Q: The target is a zinc-ribbon domain-containing protein.

Target sequence: MSYRPIISNVEEASNNEKDGLYEFIFYLADGTECRTFYNRYPEWKMTNITRLQKTPCPVCRKDFICRCMESFRDNLQQQVIDNEWLEKAIVK

Starting binder: HRIIKRIIRIYKKKIKKILKKKTISKKEVIKLYKKIIKSVRGDKRLTRKDRIAFKYMLSMEKKMNKYHLYRQFLYQIEEILENYLNQ

Predicted structure:
């Protein structure tokens, strides 16, 4: 039984445009929210991901800090690429 | 308990101020974290979840060597404090 995250929306949460440091909130279809940290230059690269603790983890079900979403970094990044989520979030 | 909640709200405000700054030093993040730990460690109301969360943050302190990790650390502490307040 494996968990497969699905991004339903992405919002820009913070940026330092000069240094190319960006943060986004990923909203997943199951209600999970994650904060992601990106370097923009030379190309977009996710450096960190955390689950927002206000909702339980969809994997371990903890309603406090855990690291489960780190395992889905590559999956989430592929969805970002496939759907241009960062570009859409920044324009808005 | 009233006093501790007030102290925690003050720390949350300080965290938010630091997060608005364009530069964040590791030293100021660690200094704030140590003050928070000292304020809550004696509290009888710390749950097992709180203790696990603070122990996790100690492990992150050792690995914190980049600007994004300073911000991540602050966000995670803020959320732990919020959970603690809502018990």
């Amino acid at each position: 039984m494996s968990y497969r995250p699905i991004i339903s929306n992405v919002e820009e949460a913070s940026n330092n445009e000069k240094d190319g440091l960006y943060e986004f909130i990923f909203y997943l279809a199951d209600g999970t929210e994650c904060r992601t940290f990106y370097n923009r230059y030379p190309e977009w690269k996710m450096t960190n991901i955390t689950r927002l603790q206000k909702t339980p983890c969809p994997v371990c079900r903890k309603d406090f800090i855990c690291r489960c979403m780190e395992s889905f970094r590559d999956n989430l990044q592929q969805q970002v690429i496939d759907n241009e989520w960062l570009e859409k979030a920044i324009v808005k | 308990h009233r006093i501790i909640k007030r102290i925690i709200r003050i720390y949350k405000k300080k965290i938010k101020k630091i997060l608005k700054k364009k530069t964040i030093s590791k030293k100021e993040v660690i200094k704030l974290y140590k003050k928070i730990i000292k304020s809550v460690r004696g509290d009888k109301r710390l749950t097992r979840k709180d203790r696990i969360a603070f122990k996790y943050m100690l492990s992150m302190e050792k690995k914190m060597n980049k600007y994004h990790l300073y911000r991540q650390f602050l966000y995670q502490i803020e959320e732990i404090l919020e959970n603690y307040l809502n018990q």

A: Every structure and effect here is a prediction, and none comes from a binding measurement.

Q: The first candidate makes the binder replacements H68→Q and Q72→M, both in helix 4. H68 rests against target L21, F37 and Y38 and hydrogen-bonds to T47, while Q72 touches target F37 and T50 and hydrogen-bonds to N48. What happens?

A: It is predicted to bind much worse, so the starting design remains the template for further changes. No reliable bound arrangement emerges, and the two effects cannot be separated.

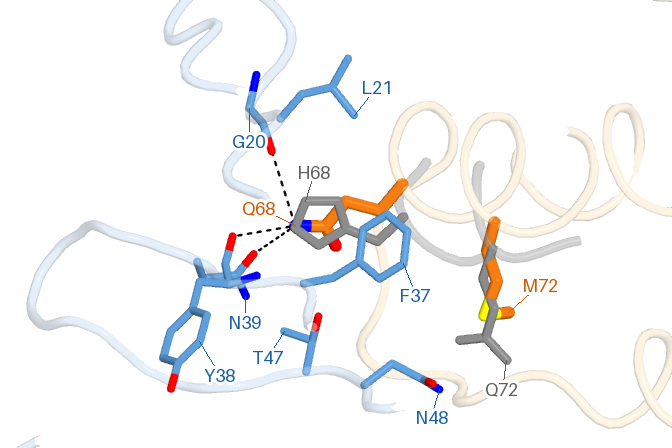
H68→Q and Q72→M near target L21, F37, T47 and N48, with old side chains gray, new ones orange and target residues blue. These views use one predicted model apiece and draw its polar contacts as dashes; only those that persist from model to model count as bonds in the text.

Q: What if H68→Q comes with A53→V instead? A53, in helix 3, only grazes target I65.

A: This is a better predicted binder and becomes the template. V53 sits against target I65, as binder I52 now does. Q68 keeps target F37 and T47 as partners and hydrogen-bonds to the Y38 backbone, and binder K22 gains bonds to target N15 and N16. Valine plausibly fills out a hydrophobic contact, though either replacement could be responsible.

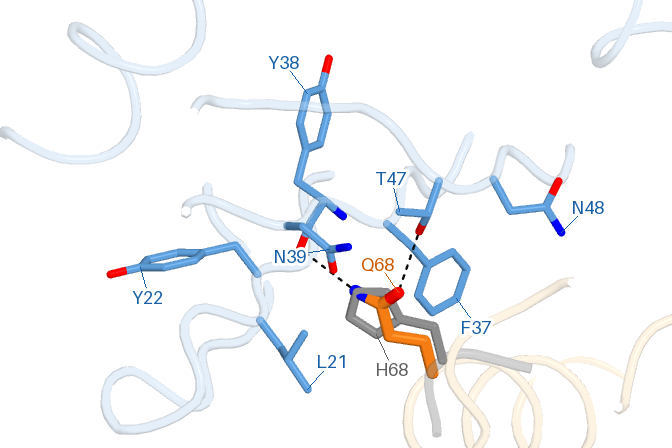
H68→Q beside target L21, F37, Y38 and T47.

Q: How about K49→E and Y75→I? K49, in helix 3, lies against target F64. Y75, in helix 4, touches and hydrogen-bonds to target E23 and R35.

A: Predicted affinity is far lower. E49 still meets target F64, but I75 keeps only the packing against R35, and the binder's K22 bonds disappear. Losing tyrosine's polar contacts without compensation may hurt, as may the charge reversal at 49.

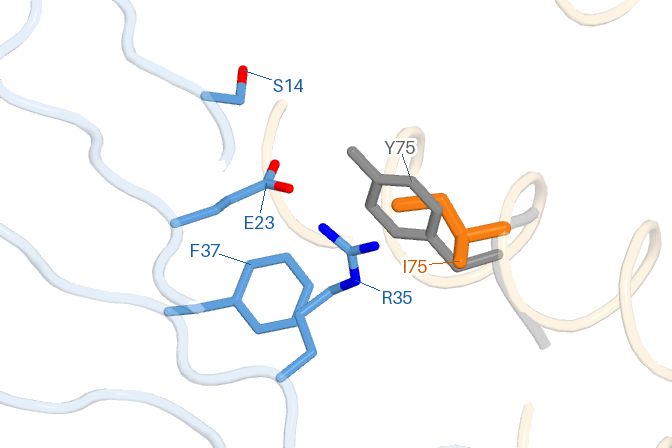
Y75→I with target E23, R35 and F37.

Q: And Q68→L with Q76→H? Q68 touches target F37 and bonds to T47 and the Y38 backbone. Q76, also in helix 4, leans on target I65.

A: The pair is predicted to be very harmful, and the binder has no dependable placement. Leucine cannot make glutamine's side-chain hydrogen bonds, which is one possible cause.

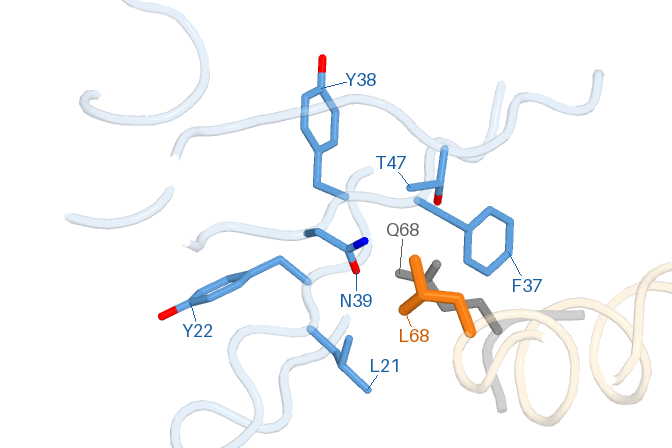
Q68→L among target F37, Y38, N39 and T47.

Q: What about K49→L and M64→I? K49 contacts target F64, and M64, in the loop before helix 4, nestles against target F37 and N48.

A: Predicted affinity is about the same, and the template is unchanged. L49 has no lasting target contact, and I64 only skims target T47 and N48. The lost contacts seem dispensable, unless the two effects offset each other.

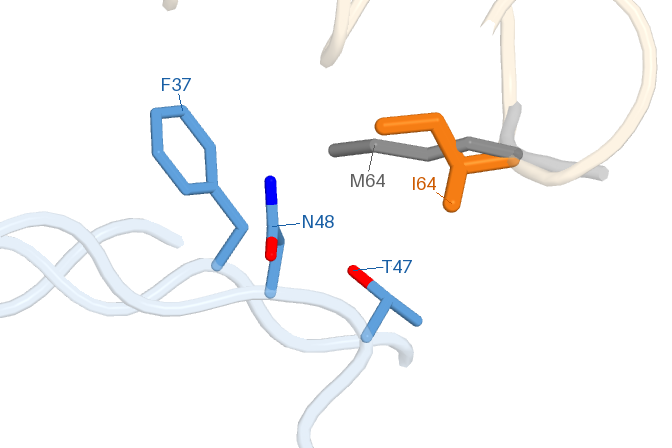
M64→I near target F37, T47 and N48.

Q: What do K5→R and Y67→Q do? K5, in helix 1, has no lasting target contact, and Y67, in helix 4, rests on target L21.

A: Predicted affinity is higher, and both enter the template. R5 stays out of the interface, and Q67 only brushes target L21. Binder Q68 gains a hydrogen bond to target N39, while the binder's K22 bonds and I52's contact with target I65 go. These mixed changes do not clearly explain the gain.

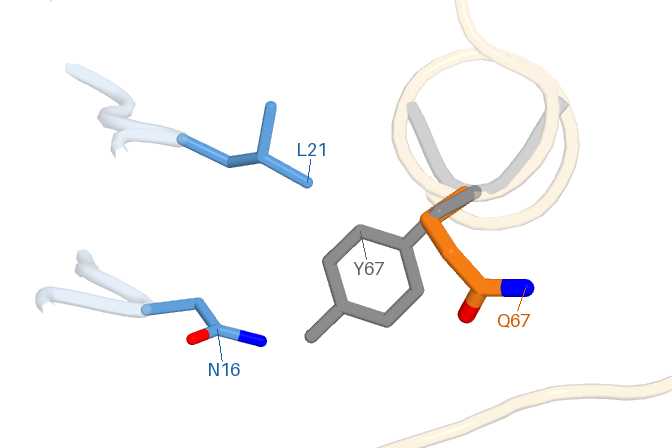
Y67→Q next to target N16 and L21.

Q: Next come Q76→S and E79→G in helix 4. Q76 touches target I65, while E79 lies along target L52 and Q53 and bonds to the Q53 backbone. How do they fare?

A: The candidate is a much poorer predicted binder, with no convincing docked position. Shorter side chains probably cover less of the target, and glycine may loosen the helix.

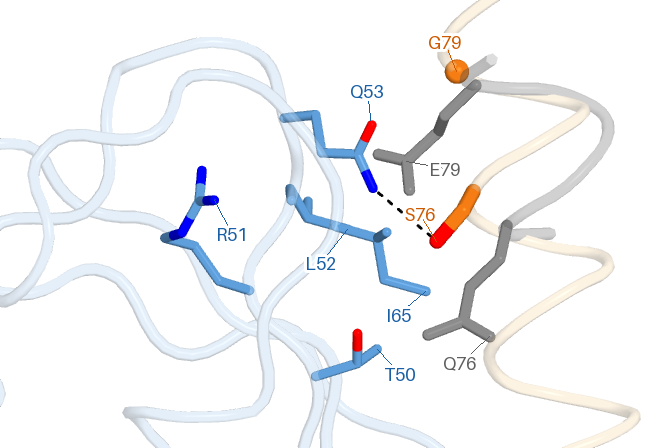
Q76→S and E79→G facing target L52, Q53 and I65.

Q: Suppose that same glutamate changes by E79→P, along with M64→H at the loop residue touching target F37 and N48?

A: That is predicted to bind far more weakly, and its placement is uncertain. Proline lacks the backbone hydrogen that a helix uses for bonding, so it may distort helix 4, though the histidine could also contribute.

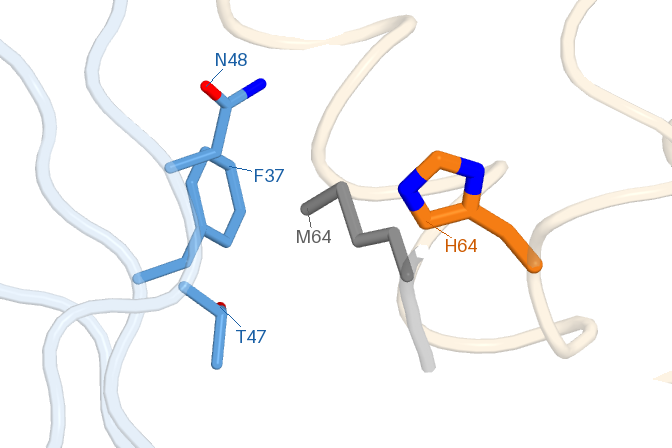
M64→H, overlaid on the template's pose, with target F37, T47 and N48.

Q: What follows from R71→T and Q76→E? R71, in helix 4, forms a salt bridge with target E23 and a hydrogen bond to S14, and Q76 meets target I65.

A: Predicted affinity is much lower, with no trustworthy model of the complex. Threonine is short and neutral, so it cannot replace the salt bridge, and a new charge beside the target's hydrophobic I65 may be costly too.

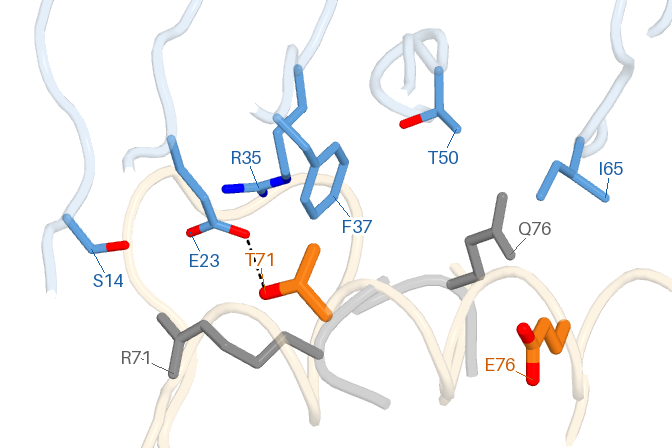
R71→T and Q76→E with target S14, E23 and I65.

Q: And R48→N with Y75→F? R48, in helix 3, has no regular target partner. In this template, Y75 touches target E23, R35 and F37 and hydrogen-bonds to E23.

A: This candidate is predicted to bind much worse. Binder N48 also finds no partner, and F75 retains only target R35, while binder R71 settles against target E23. The missing hydroxyl is the likelier cause, since phenylalanine keeps the ring but cannot bond to E23.

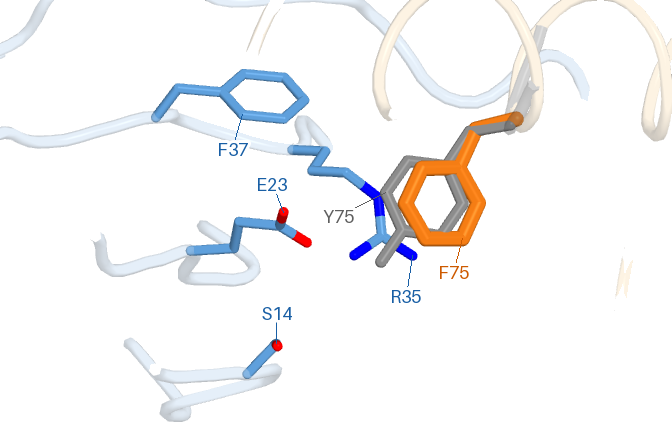
Y75→F beside target E23, R35 and F37.

Q: What if Y75→I is paired with E79→Q? These alter the tyrosine on target E23, R35 and F37 and the glutamate on target L52 and Q53.

A: Together they are predicted to be very harmful. I75 touches only target R35, and Q79 keeps its packing but loses the bond to the Q53 backbone. Binder K63 and R71 also come near target R67 and R35, respectively. Lost hydrogen bonds and repulsion between positive charges could both matter.

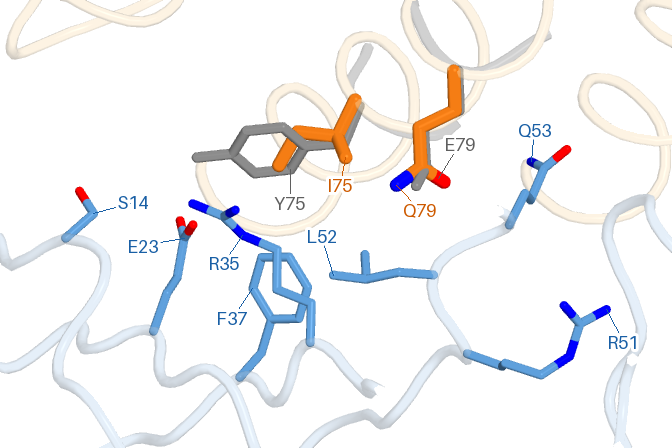
Y75→I and E79→Q with target E23, R35, L52 and Q53.

Q: How does E79→Q do alongside R71→K, at the arginine that engages target S14 and E23?

A: It is a far poorer predicted binder. K71 keeps both interactions, and Q79 holds target Q53 but leaves L52. Elsewhere, binder Q68 loses its bond to target N39, while binder Q72 and Q76 gain bonds to target T50 and Q53. The contacts do not account for so large a drop.

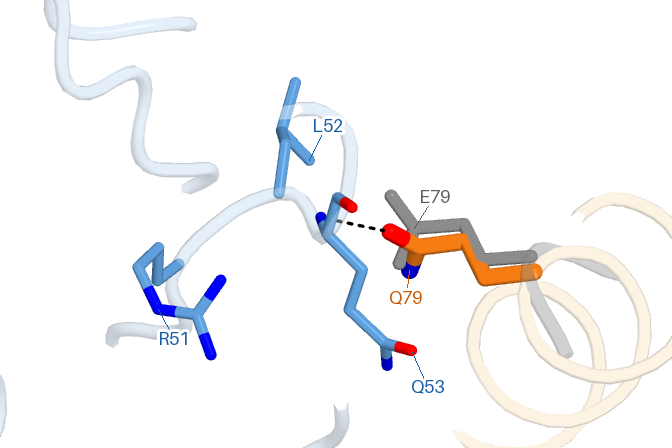
E79→Q next to target R51, L52 and Q53.

Q: What about Q72→M and Y75→H? Q72 lies on target F37 and T50 and bonds to N48, and Y75 spans target E23, R35 and F37.

A: Predicted affinity is far lower. M72 preserves the packing without the bond to target N48, and H75 touches only target R35. Binder Q68 loses its bond to target N39, although binder K49 gains a salt bridge with target D63. Giving up several hydrogen bonds at once may explain the result.

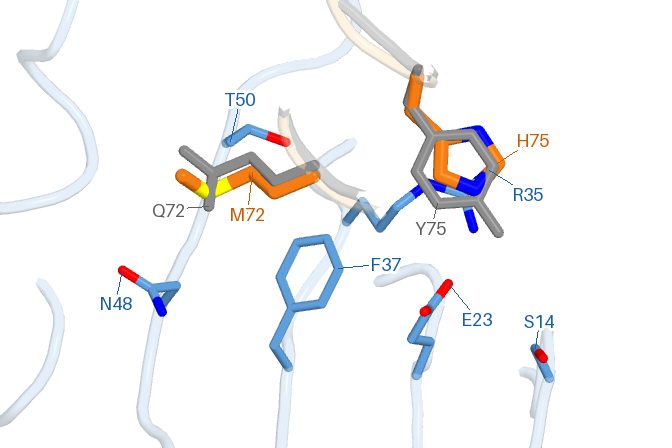
Q72→M and Y75→H among target E23, R35, F37, N48 and T50.

Q: And M64→W with N83→T? M64 sits against target F37 and N48, while N83, in helix 4, only grazes target Q53 and D63.

A: The candidate is predicted to bind much more weakly. W64 adds contact with target T50 and a hydrogen bond to N48, and T83 has no consistent partner. However, binder Y56 loses its own bond to target N48, and binder K49 and N65 leave target F64 and L21. The bulky ring may gain its contacts at the expense of others.

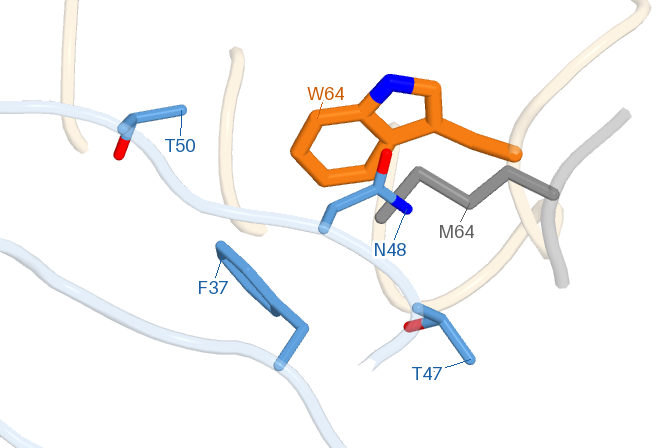
M64→W with target F37, N48 and T50.

Q: What do N65→I and I80→N bring? The binder's loop residue N65 rests on target L21, and I80, in helix 4, lightly brushes target Q53.

A: They are predicted to be very harmful, leaving no reliable docking. Such modest original contacts explain little, so the cause might lie in the shape of the loop or the binder's own packing.

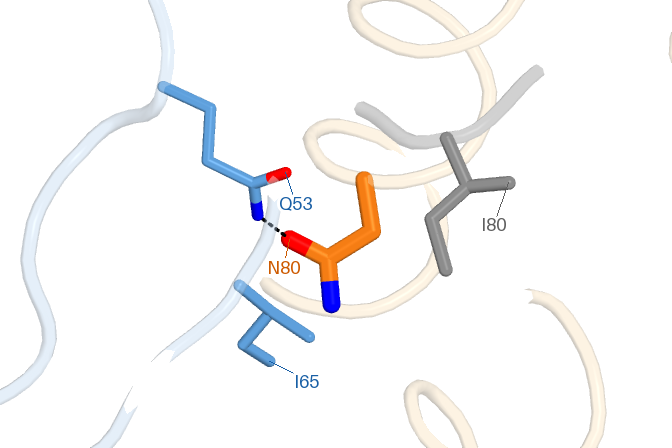
I80→N near target Q53 and I65.

Q: Suppose R71→K comes with I80→T? Again, R71 bonds to target S14 and E23, and I80 just reaches target Q53.

A: This is predicted to bind worse. K71 keeps the salt bridge but not the S14 bond, and T80 remains marginal. Binder Y56 loses hydrogen bonds to target N48 and E70, though binder K49 pairs with target D63. Both candidates with K71 fall behind, which hints that arginine's broader bonding group fits better, but neither isolates it.

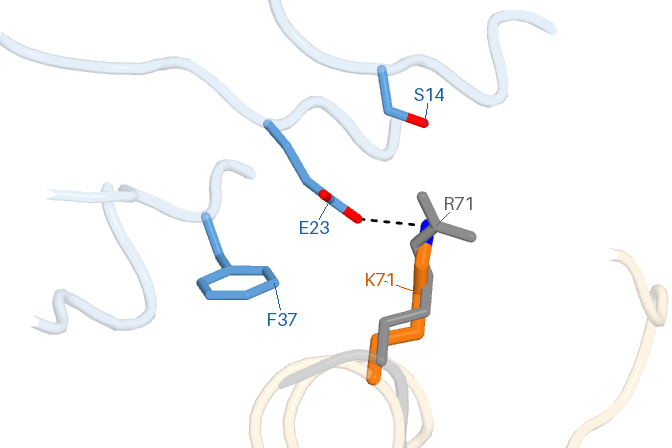
R71→K beside target S14, E23 and F37.

Q: How about K49→E and R71→L, changing the lysine on target F64 and the arginine on target S14 and E23?

A: That is a much poorer predicted binder, with no well-defined bound position. Leucine can form neither of arginine's polar interactions, and E49 might be repelled by the target's nearby D63.

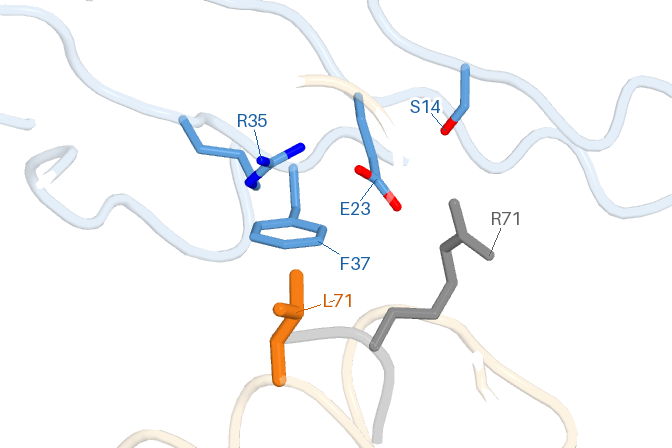
R71→L with target S14, E23 and R35.

Q: What happens with M60→K and Y75→H? M60, in helix 3, makes no sustained target contact, and Y75 touches target E23, R35 and F37, bonding to E23.

A: The candidate is predicted to bind more tightly and becomes the template. K60 forms a salt bridge with target E70 and touches and hydrogen-bonds to N48, despite the positive R67 nearby. H75 rests on and bonds to target R35. Binder N83 gains a bond to the target's Q53 backbone, while binder Q68 loses its bond to N39. Since Y75→H fares poorly alongside Q72→M, the lysine is the likelier source of the gain, although it never appears alone.

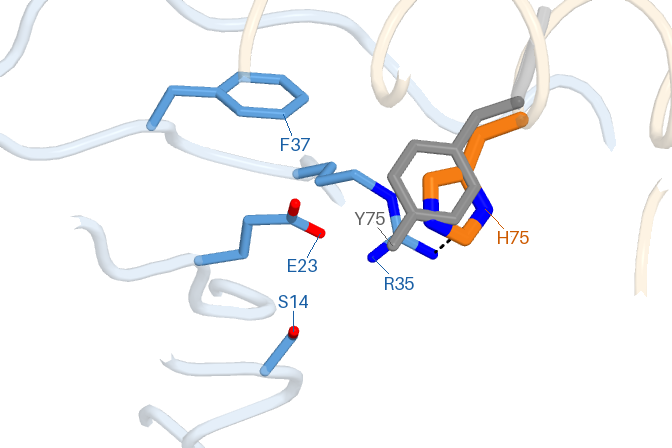
Y75→H facing target E23, R35 and F37.

Q: And K60→T with Q68→R? K60 engages target N48 and E70, and Q68 touches target L21 and F37 while bonding to T47 and the Y38 backbone.

A: Predicted affinity is much lower, and no credible complex results. Threonine cannot keep the salt bridge, and arginine may be too long for glutamine's site.

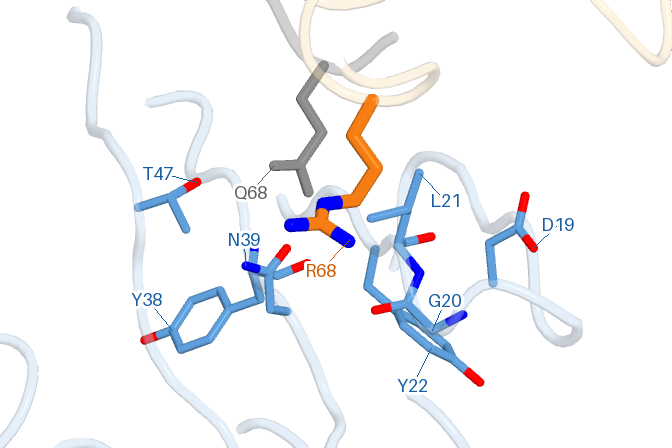
Q68→R, overlaid on the template's pose, with target L21, Y38, N39 and T47.

Q: Which design is best overall?

A: It is the template carrying K5→R, A53→V, M60→K, Y67→Q, H68→Q and Y75→H. It is predicted to bind far better than the start, with a confidently modelled interface.

Final binder: HRIIRRIIRIYKKKIKKILKKKTISKKEVIKLYKKIIKSVRGDKRLTRKDRIVFKYMLSKEKKMNKQQLYRQFLHQIEEILENYLNQ

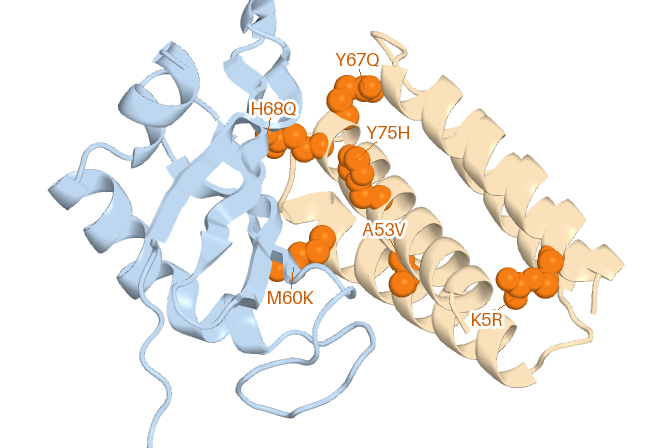
The final complex, with the target pale blue, the binder pale orange and side chains that differ from the start as orange spheres.

Q: What does this target want from a binder?

A: The predictions favor a polar helix 4 that both packs and hydrogen-bonds. That means glutamine at 68 for target F37, Y38 and T47, arginine at 71 for target S14 and E23, glutamine at 72 for target F37, N48 and T50, and glutamate at 79 for target L52 and Q53. At 75 they favor a ring that can hydrogen-bond near target E23 and R35, either tyrosine or, together with K60, histidine. Every candidate replacing binder Q76 falls far behind.

On helix 3, they favor hydrophobic side chains such as I52 and V53 against target I65, with binder Y56 and K60 bonding to target N48 and E70. They disfavor nonpolar replacements for helix 4's hydrogen-bonding residues, glycine or proline at 79, and rings at loop position 64. Because the replacements come in pairs, each preference at a single position remains an inference.